# Minibinder design against a fungal glutathione peroxidase

The target is a fungal glutathione peroxidase.

Target sequence: MAAKQAAEKFISEHAIAIFSKSYCPYCARAKGVISSLKIDQSKVGVLELDENQDGSSIQGYLGEKTGQRTVPNIFISGKHLGGCDDLLKAQSSGELEKLVASL

Starting binder sequence: SNKEEAARRAGIIERMIARLAKRVGIKPYGIPEDVAEKFGDAVVAAARRGEELSDELLDRIYERIAAEYIASLRQ

Predicted starting complex, target first:
């Protein structure tokens, strides 16, 4: 309940929502890709699951919602993009540019 | 600080990822994200129990998770 509400609120409040762990190198790489985008960075939200008391429950909810439990777990405009590998593929294909064009 | 500690732990985890990637002959970010997360979760769990992150402890964590991953490649 609380985990679902927290996750959905975070997804809805940010044009790009990144569920992350502060010690995860793949999360750091994903953040680097997102910060390189020419967008209003105030629209980017990062939720560090390891620093949130509900983090494990939020991660579990995201697994149920998306089929992906791993971090980074990335949403753009409320739509599930995927993990680090999905972000890199979207970047190299030009799809990431399209997804963030209206941001 | 939390940021300094997070950075130190990220370095430890990145070295585990690189070590495993070299062992199986792939690029570091070819290691699956769930395997990388297991390394991180195990290191942080040990630190939270008050254990010293000695070379011996880190090697035990590495070998356990590396063995699990390598075994999974045979399915």
């Amino acid at each position: 309940m609380a985990a679902k509400q927290a996750a959905e609120k975070f997804i809805s409040e940010h044009a790009i929502a990144i569920f992350s762990k502060s010690y995860c190198p793949y999360c750091a790489r994903a953040k680097g890709v997102i910060s390189s985008l020419k967008i209003d960075q105030s629209k980017v939200g990062v939720l560090e699951l390891d620093e949130n008391q509900d983090g494990s429950s939020i991660q579990g909810y995201l697994g149920e919602k998306t089929g992906q439990r791993t971090v980074p777990n990335i949403f753009i405009s409320g739509k599930h993009l995927g993990g680090c590998d999905d972000l890199l593929k979207a970047q190299s294909s030009g799809e990431l540019e399209k997804l963030v064009a209206s941001l | 600080s939390n940021k300094e500690e997070a950075a130190r732990r990220a370095g430890i985890i990145e070295r585990m990822i690189a070590r495993l990637a070299k062992r199986v002959g792939i690029k570091p970010y070819g290691i699956p994200e769930d395997v990388a997360e297991k390394f991180g979760d195990a290191v942080v769990a040990a630190a939270r129990r008050g254990e010293e992150l000695s070379d011996e402890l880190l090697d035990r964590i590495y070998e356990r998770i590396a063995a699990e991953y390598i075994a999974s490649l045979r399915q």

Every structure and every effect on binding described here is a computed prediction rather than a measurement.

1. A6Y, in helix 1 of the binder, lowers predicted affinity relative to the starting design. A6 rests against target S22, and tyrosine keeps that contact while reaching target E51 and hydrogen bonding to it. The added contacts do not explain the decline, though the ring may be awkward to accommodate. The starting design remains the parent, the best design so far and the basis of the next variant.

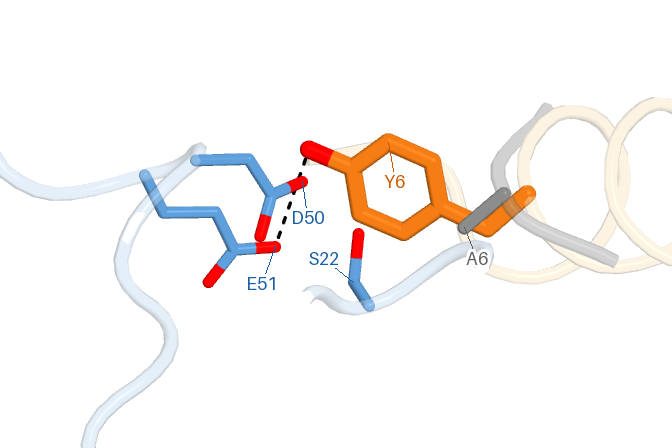
A6Y beside target S22, D50 and E51, with the old side chain in gray, the new one in orange and target residues in blue. Dashes in these pictures mark polar contacts in a single prediction; a bond that most other predictions lack is treated as absent in the text.

2. E14R, also in helix 1, gives a poorer predicted binder and is dropped. Glutamate and arginine both only graze target P25, but elsewhere binder E37 loses its packing against target V71. The charge reversal may therefore act indirectly, by shifting how the binder sits.

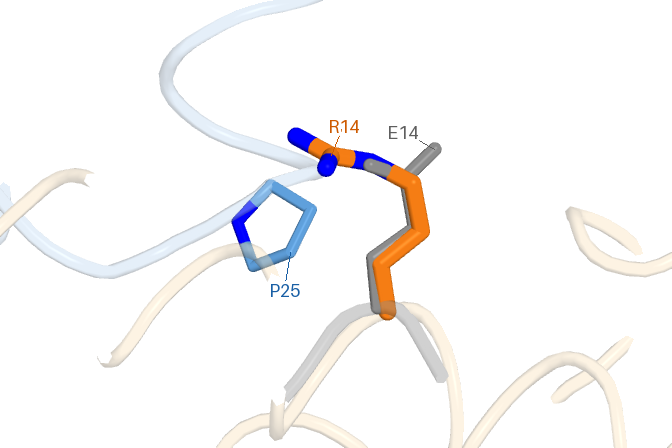
E14R beside target P25.

3. G40N, in helix 2, is predicted to be severely damaging. G40 makes only faint contact with target Y23, and with asparagine the binder can no longer be placed reliably on the target. Glycine probably allows a close approach that leaves little room for a side chain. The parent keeps G40.

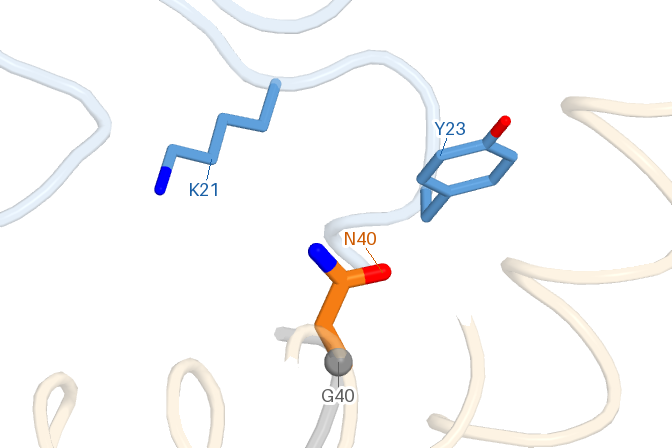
G40N with target K21 and Y23.

4. With A36L, in helix 2, predicted affinity decreases sharply. The methyl group of A36 lies against target Y26, whereas the leucine variant has no dependable bound arrangement. The space beside the aromatic ring is likely too small for leucine, and alanine stays.

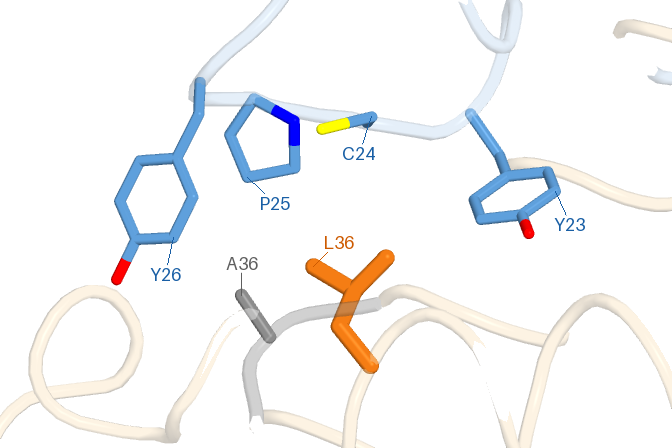
A36L with target Y23, C24, P25 and Y26.

5. P28W, in the loop between helices 1 and 2, underperforms badly in silico. P28 hydrogen bonds to target Y26 through its backbone, while the variant's position on the target is uncertain. Tryptophan has the same backbone carbonyl, so the likely problem is its bulk or the loss of proline's hold on the loop shape. The edit is discarded.

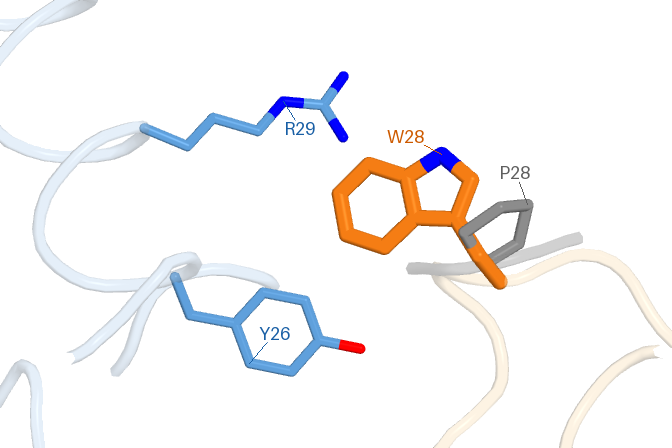
P28W with target Y26 and R29.

6. E5R, in helix 1, produces a large increase in predicted affinity. Neither residue makes a lasting contact with the target, so the contacts do not explain the gain. Swapping a negative charge for a positive one could alter longer-range electrostatics or interactions within the binder. This variant becomes the parent.

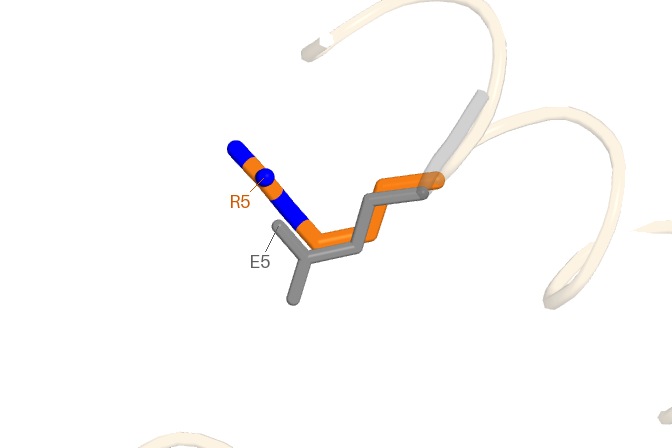
E5R, with no target residue near enough to be shown.

7. E37L, in helix 2, is a poorer predicted binder than the new parent. E37 lies against target K21 and V71, forms a salt bridge with K21, and hydrogen bonds to Q59 and the backbone of V71. Leucine touches target K21 and T70, and binder E33 also gains contact with T70, but the polar bonds of E37 are gone. Nonpolar packing apparently cannot replace them, and E37 is retained.

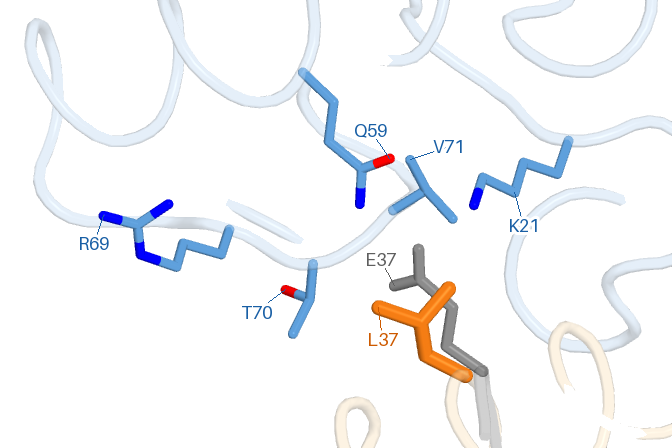
E37L among target K21, Q59, R69, T70 and V71.

8. The loop edit I31K causes a steep fall in predicted affinity and is not kept. The backbone of I31 hydrogen bonds to target Y26, and the lysine variant yields no trustworthy complex. The hydrophobic isoleucine may brace the loop in the shape this bond needs, a role for which a flexible, charged side chain is poorly suited.

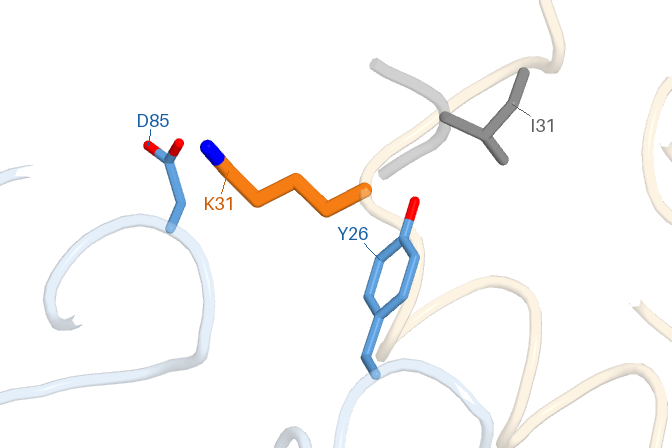
I31K, with the variant laid onto the parent's pose, beside target Y26 and D85.

9. A36E is predicted to be highly damaging. Glutamate still lies against target Y26 and adds a hydrogen bond to its backbone, while binder E33 gains packing and a hydrogen bond with target T70. However, binder E37 loses both its packing and its backbone hydrogen bond with target V71. As with leucine, size is a plausible cause, here perhaps displacing helix 2. A36 stays.

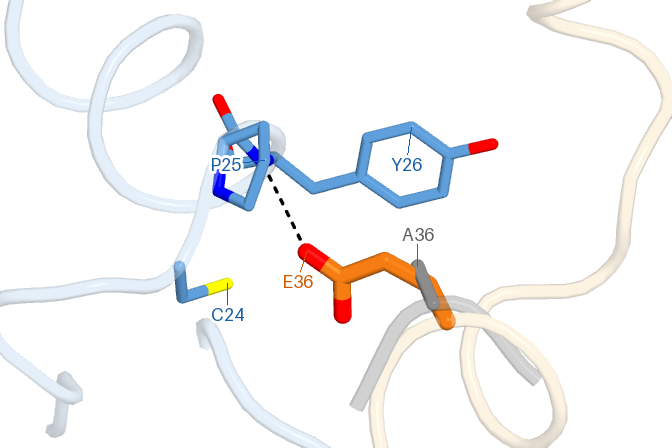
A36E with target C24, P25 and Y26.

10. R8Y and I13V, made together in helix 1, outperform the parent in silico. Position 8 has no stable target contact with either residue. I13 touches target Y23 and P25, whereas the shorter valine keeps only P25. The contacts offer no clear reason for the improvement, and neither edit can be credited alone. Both are carried forward alongside E5R.

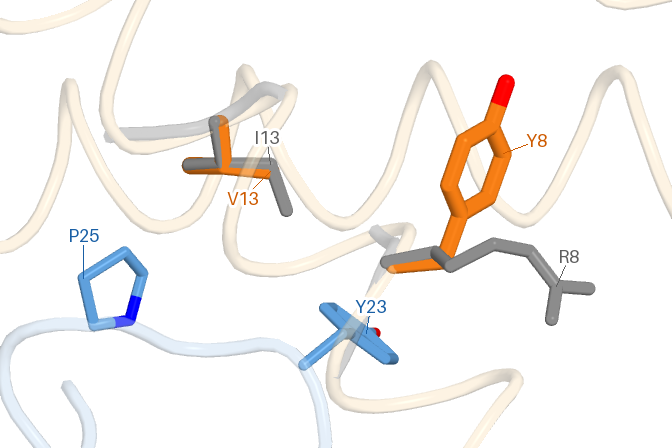
The I13V and R8Y variant, with target Y23 and P25.

11. P32F, at the end of the loop, makes a much poorer predicted binder. Both residues merely brush target Y26, but binder I17 loses its packing against target P25, and binder Y29 loses its packing against target R29. These more distant losses suggest that proline sets the geometry of the turn into helix 2. The parent is unchanged.

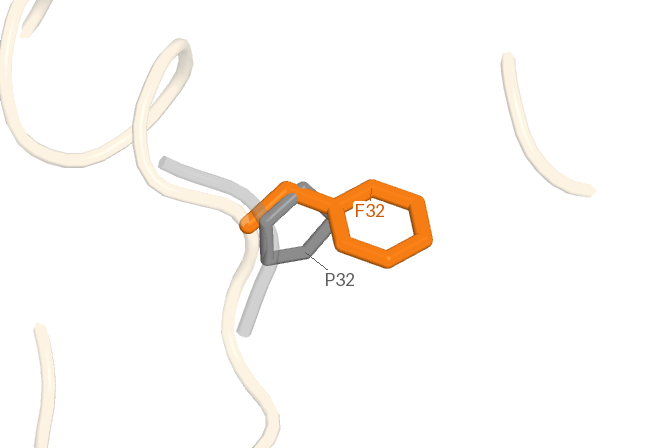
P32F, with no target residue close enough to be drawn.

12. Predicted affinity decreases greatly with I17N, in helix 1. Isoleucine sits against the nonpolar ring of target P25, while asparagine gives up that contact and only skims target Y26. A polar amide seems a poor substitute on this hydrophobic patch, and I17 is kept.

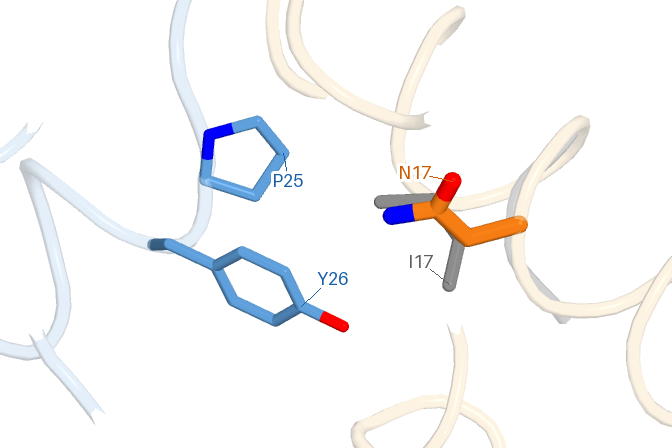
I17N beside target P25 and Y26.

13. E37R underperforms by a wide margin in silico and is dropped. Where glutamate links target K21, Q59 and V71, arginine leaves the binder without a reliable placement. It would bring a longer, positive side chain next to K21 and remove the hydrogen bond acceptors. Together with E37L, this points to a need for the carboxylate.

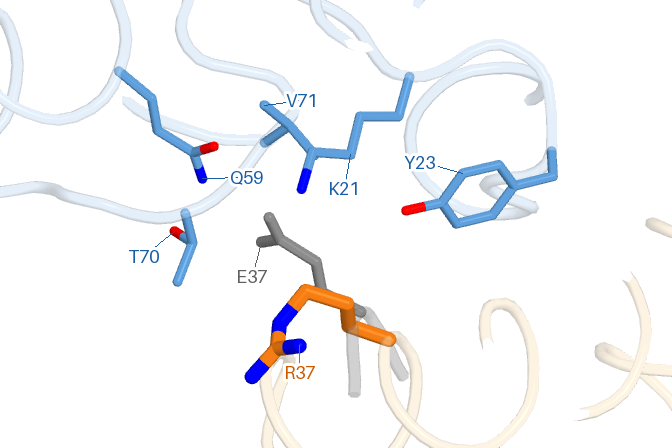
E37R among target K21, Y23, Q59, T70 and V71.

14. A10M, in helix 1, is predicted to be advantageous. Alanine reaches only target Y23, whereas methionine extends across Y23, C24, P25 and A28. Binder Y29 also gains a hydrogen bond from its backbone to target Y26. The flexible, nonpolar side chain probably covers surface that alanine leaves open. This variant becomes the parent.

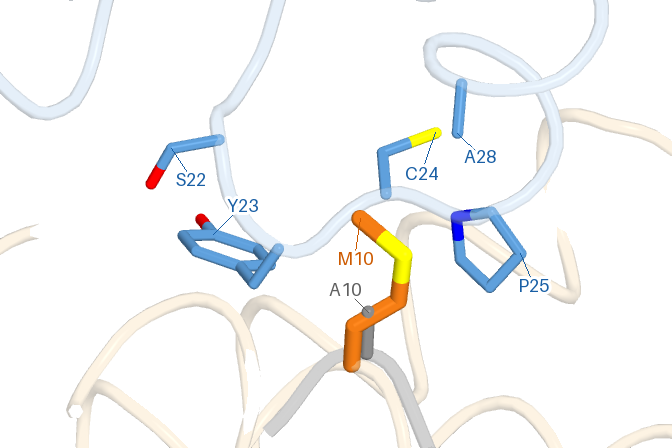
A10M with target S22, Y23, C24, P25 and A28.

15. R9Y, in helix 1, leaves predicted affinity about the same. Arginine and tyrosine each have only marginal contact with target Y23, which suggests that this position contributes little despite being next to binder M10. The parent keeps R9.

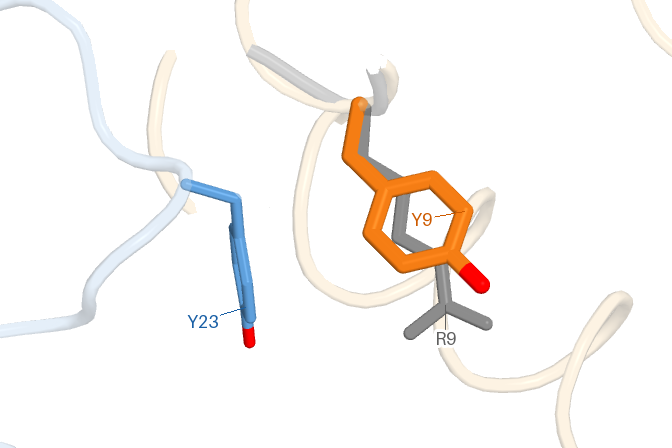
R9Y beside target Y23.

16. D34P, near the start of helix 2, is predicted to be tolerated, with no clear gain. Aspartate hardly reaches target T70, while proline settles against it. Proline is often accepted in the first turn of a helix, which may explain why it does no harm here. The edit is not adopted.

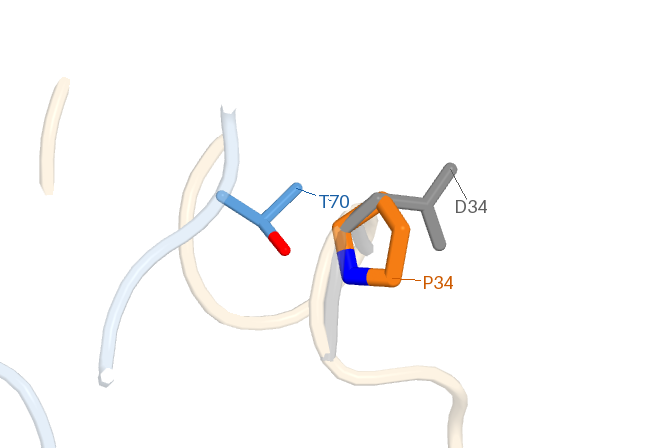
D34P beside target T70.

17. E14R in helix 1 and G30N in the loop together perform about as well as the parent in silico. E14 now lies against target P25, as does arginine, and position 30 only grazes target Y26 with either residue. Binder Y29 loses its packing against target Y26 and R29. E14R alone is unfavorable in variant 2, but the parent has since changed, so this does not show that G30N compensates. Neither edit is kept.

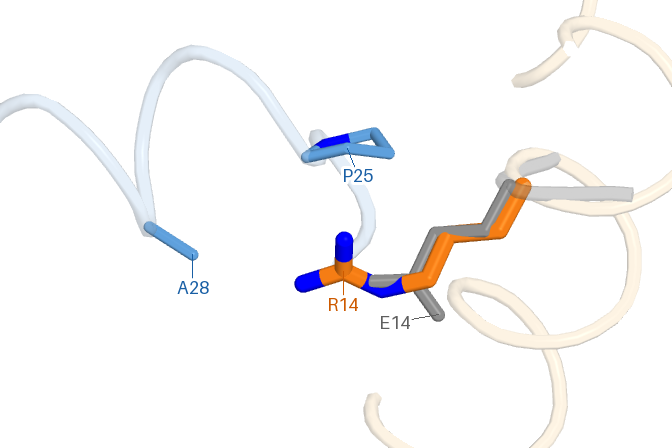
E14R with target P25 and A28.

18. A36V decreases predicted affinity, though by less than leucine or glutamate does against its own parent. Valine rests on target Y26 just as alanine does, so the contacts alone do not explain the loss. All three replacements are larger than alanine, which supports the inference that space here is tight. A36 is retained.

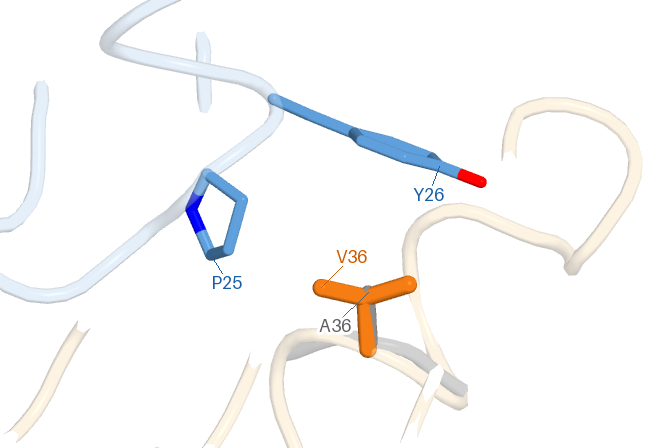
A36V with target P25 and Y26.

19. N2H, at the beginning of helix 1, is neither a better nor a poorer predicted binder. Both side chains make only glancing contact with target E51, consistent with a position on the fringe of the interface. The parent stays as it is.

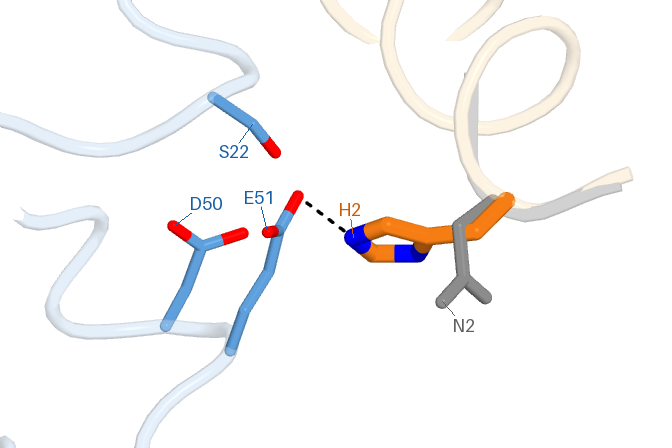
N2H with target S22, D50 and E51.

The best design overall is variant 14, which carries E5R, R8Y, A10M and I13V. It is a far better predicted binder than the starting design, and its interface is modelled with confidence.

Final binder sequence: SNKERAAYRMGIVERMIARLAKRVGIKPYGIPEDVAEKFGDAVVAAARRGEELSDELLDRIYERIAAEYIASLRQ

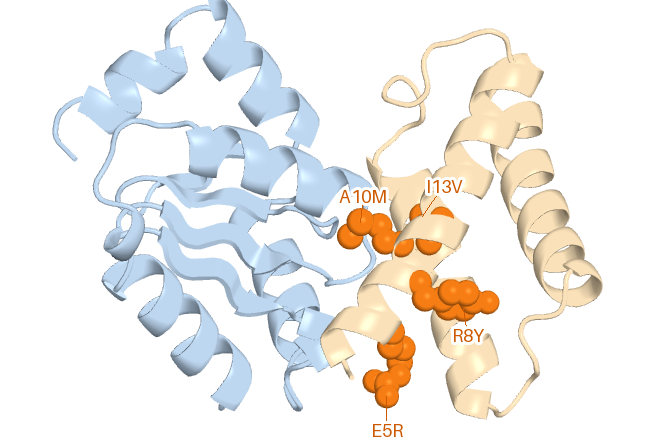
The whole final complex, with the target in pale blue, the binder in pale orange and the side chains that differ from the start as orange spheres.

The predictions favor a binder that covers target Y23, P25 and Y26 with closely fitted nonpolar groups. On helix 1, this means a long, flexible hydrophobic residue at position 10 and a hydrophobic one at 17, with V13 and E14 also lying against target P25. On helix 2, the preference is for very small residues, alanine at 36 and glycine at 40, while V44 adds packing against target Y23. The binder loop hydrogen bonds to target Y26 through the backbones of P28, Y29 and I31, and appears to rely on P28, I31 and P32 for its shape.

Around this patch, the favored design makes specific polar contacts. The best supported is binder E37, whose carboxylate engages target K21, Q59 and the backbone of V71. Binder D41 also pairs with target K21 and hydrogen bonds to Y23, binder E33 bonds to the backbone of target C84 and D85 despite the nearby negative charge of D85, and binder R48 bonds to the backbone of target D50. No variant edits these three, so their importance is inferred from the structure alone. Away from the contacts, arginine is strongly favored over glutamate at binder position 5, for reasons that remain unclear.

On the binder, the predictions argue against larger side chains at 36 and 40, a bulky ring at 6, polar or charged replacements for I17 and I31, aromatic replacements for the loop prolines, and removal or reversal of the charge at 37. They favor added contact where it leaves the loop and the polar bonds of E37 intact, and even then a new contact does not guarantee higher predicted affinity.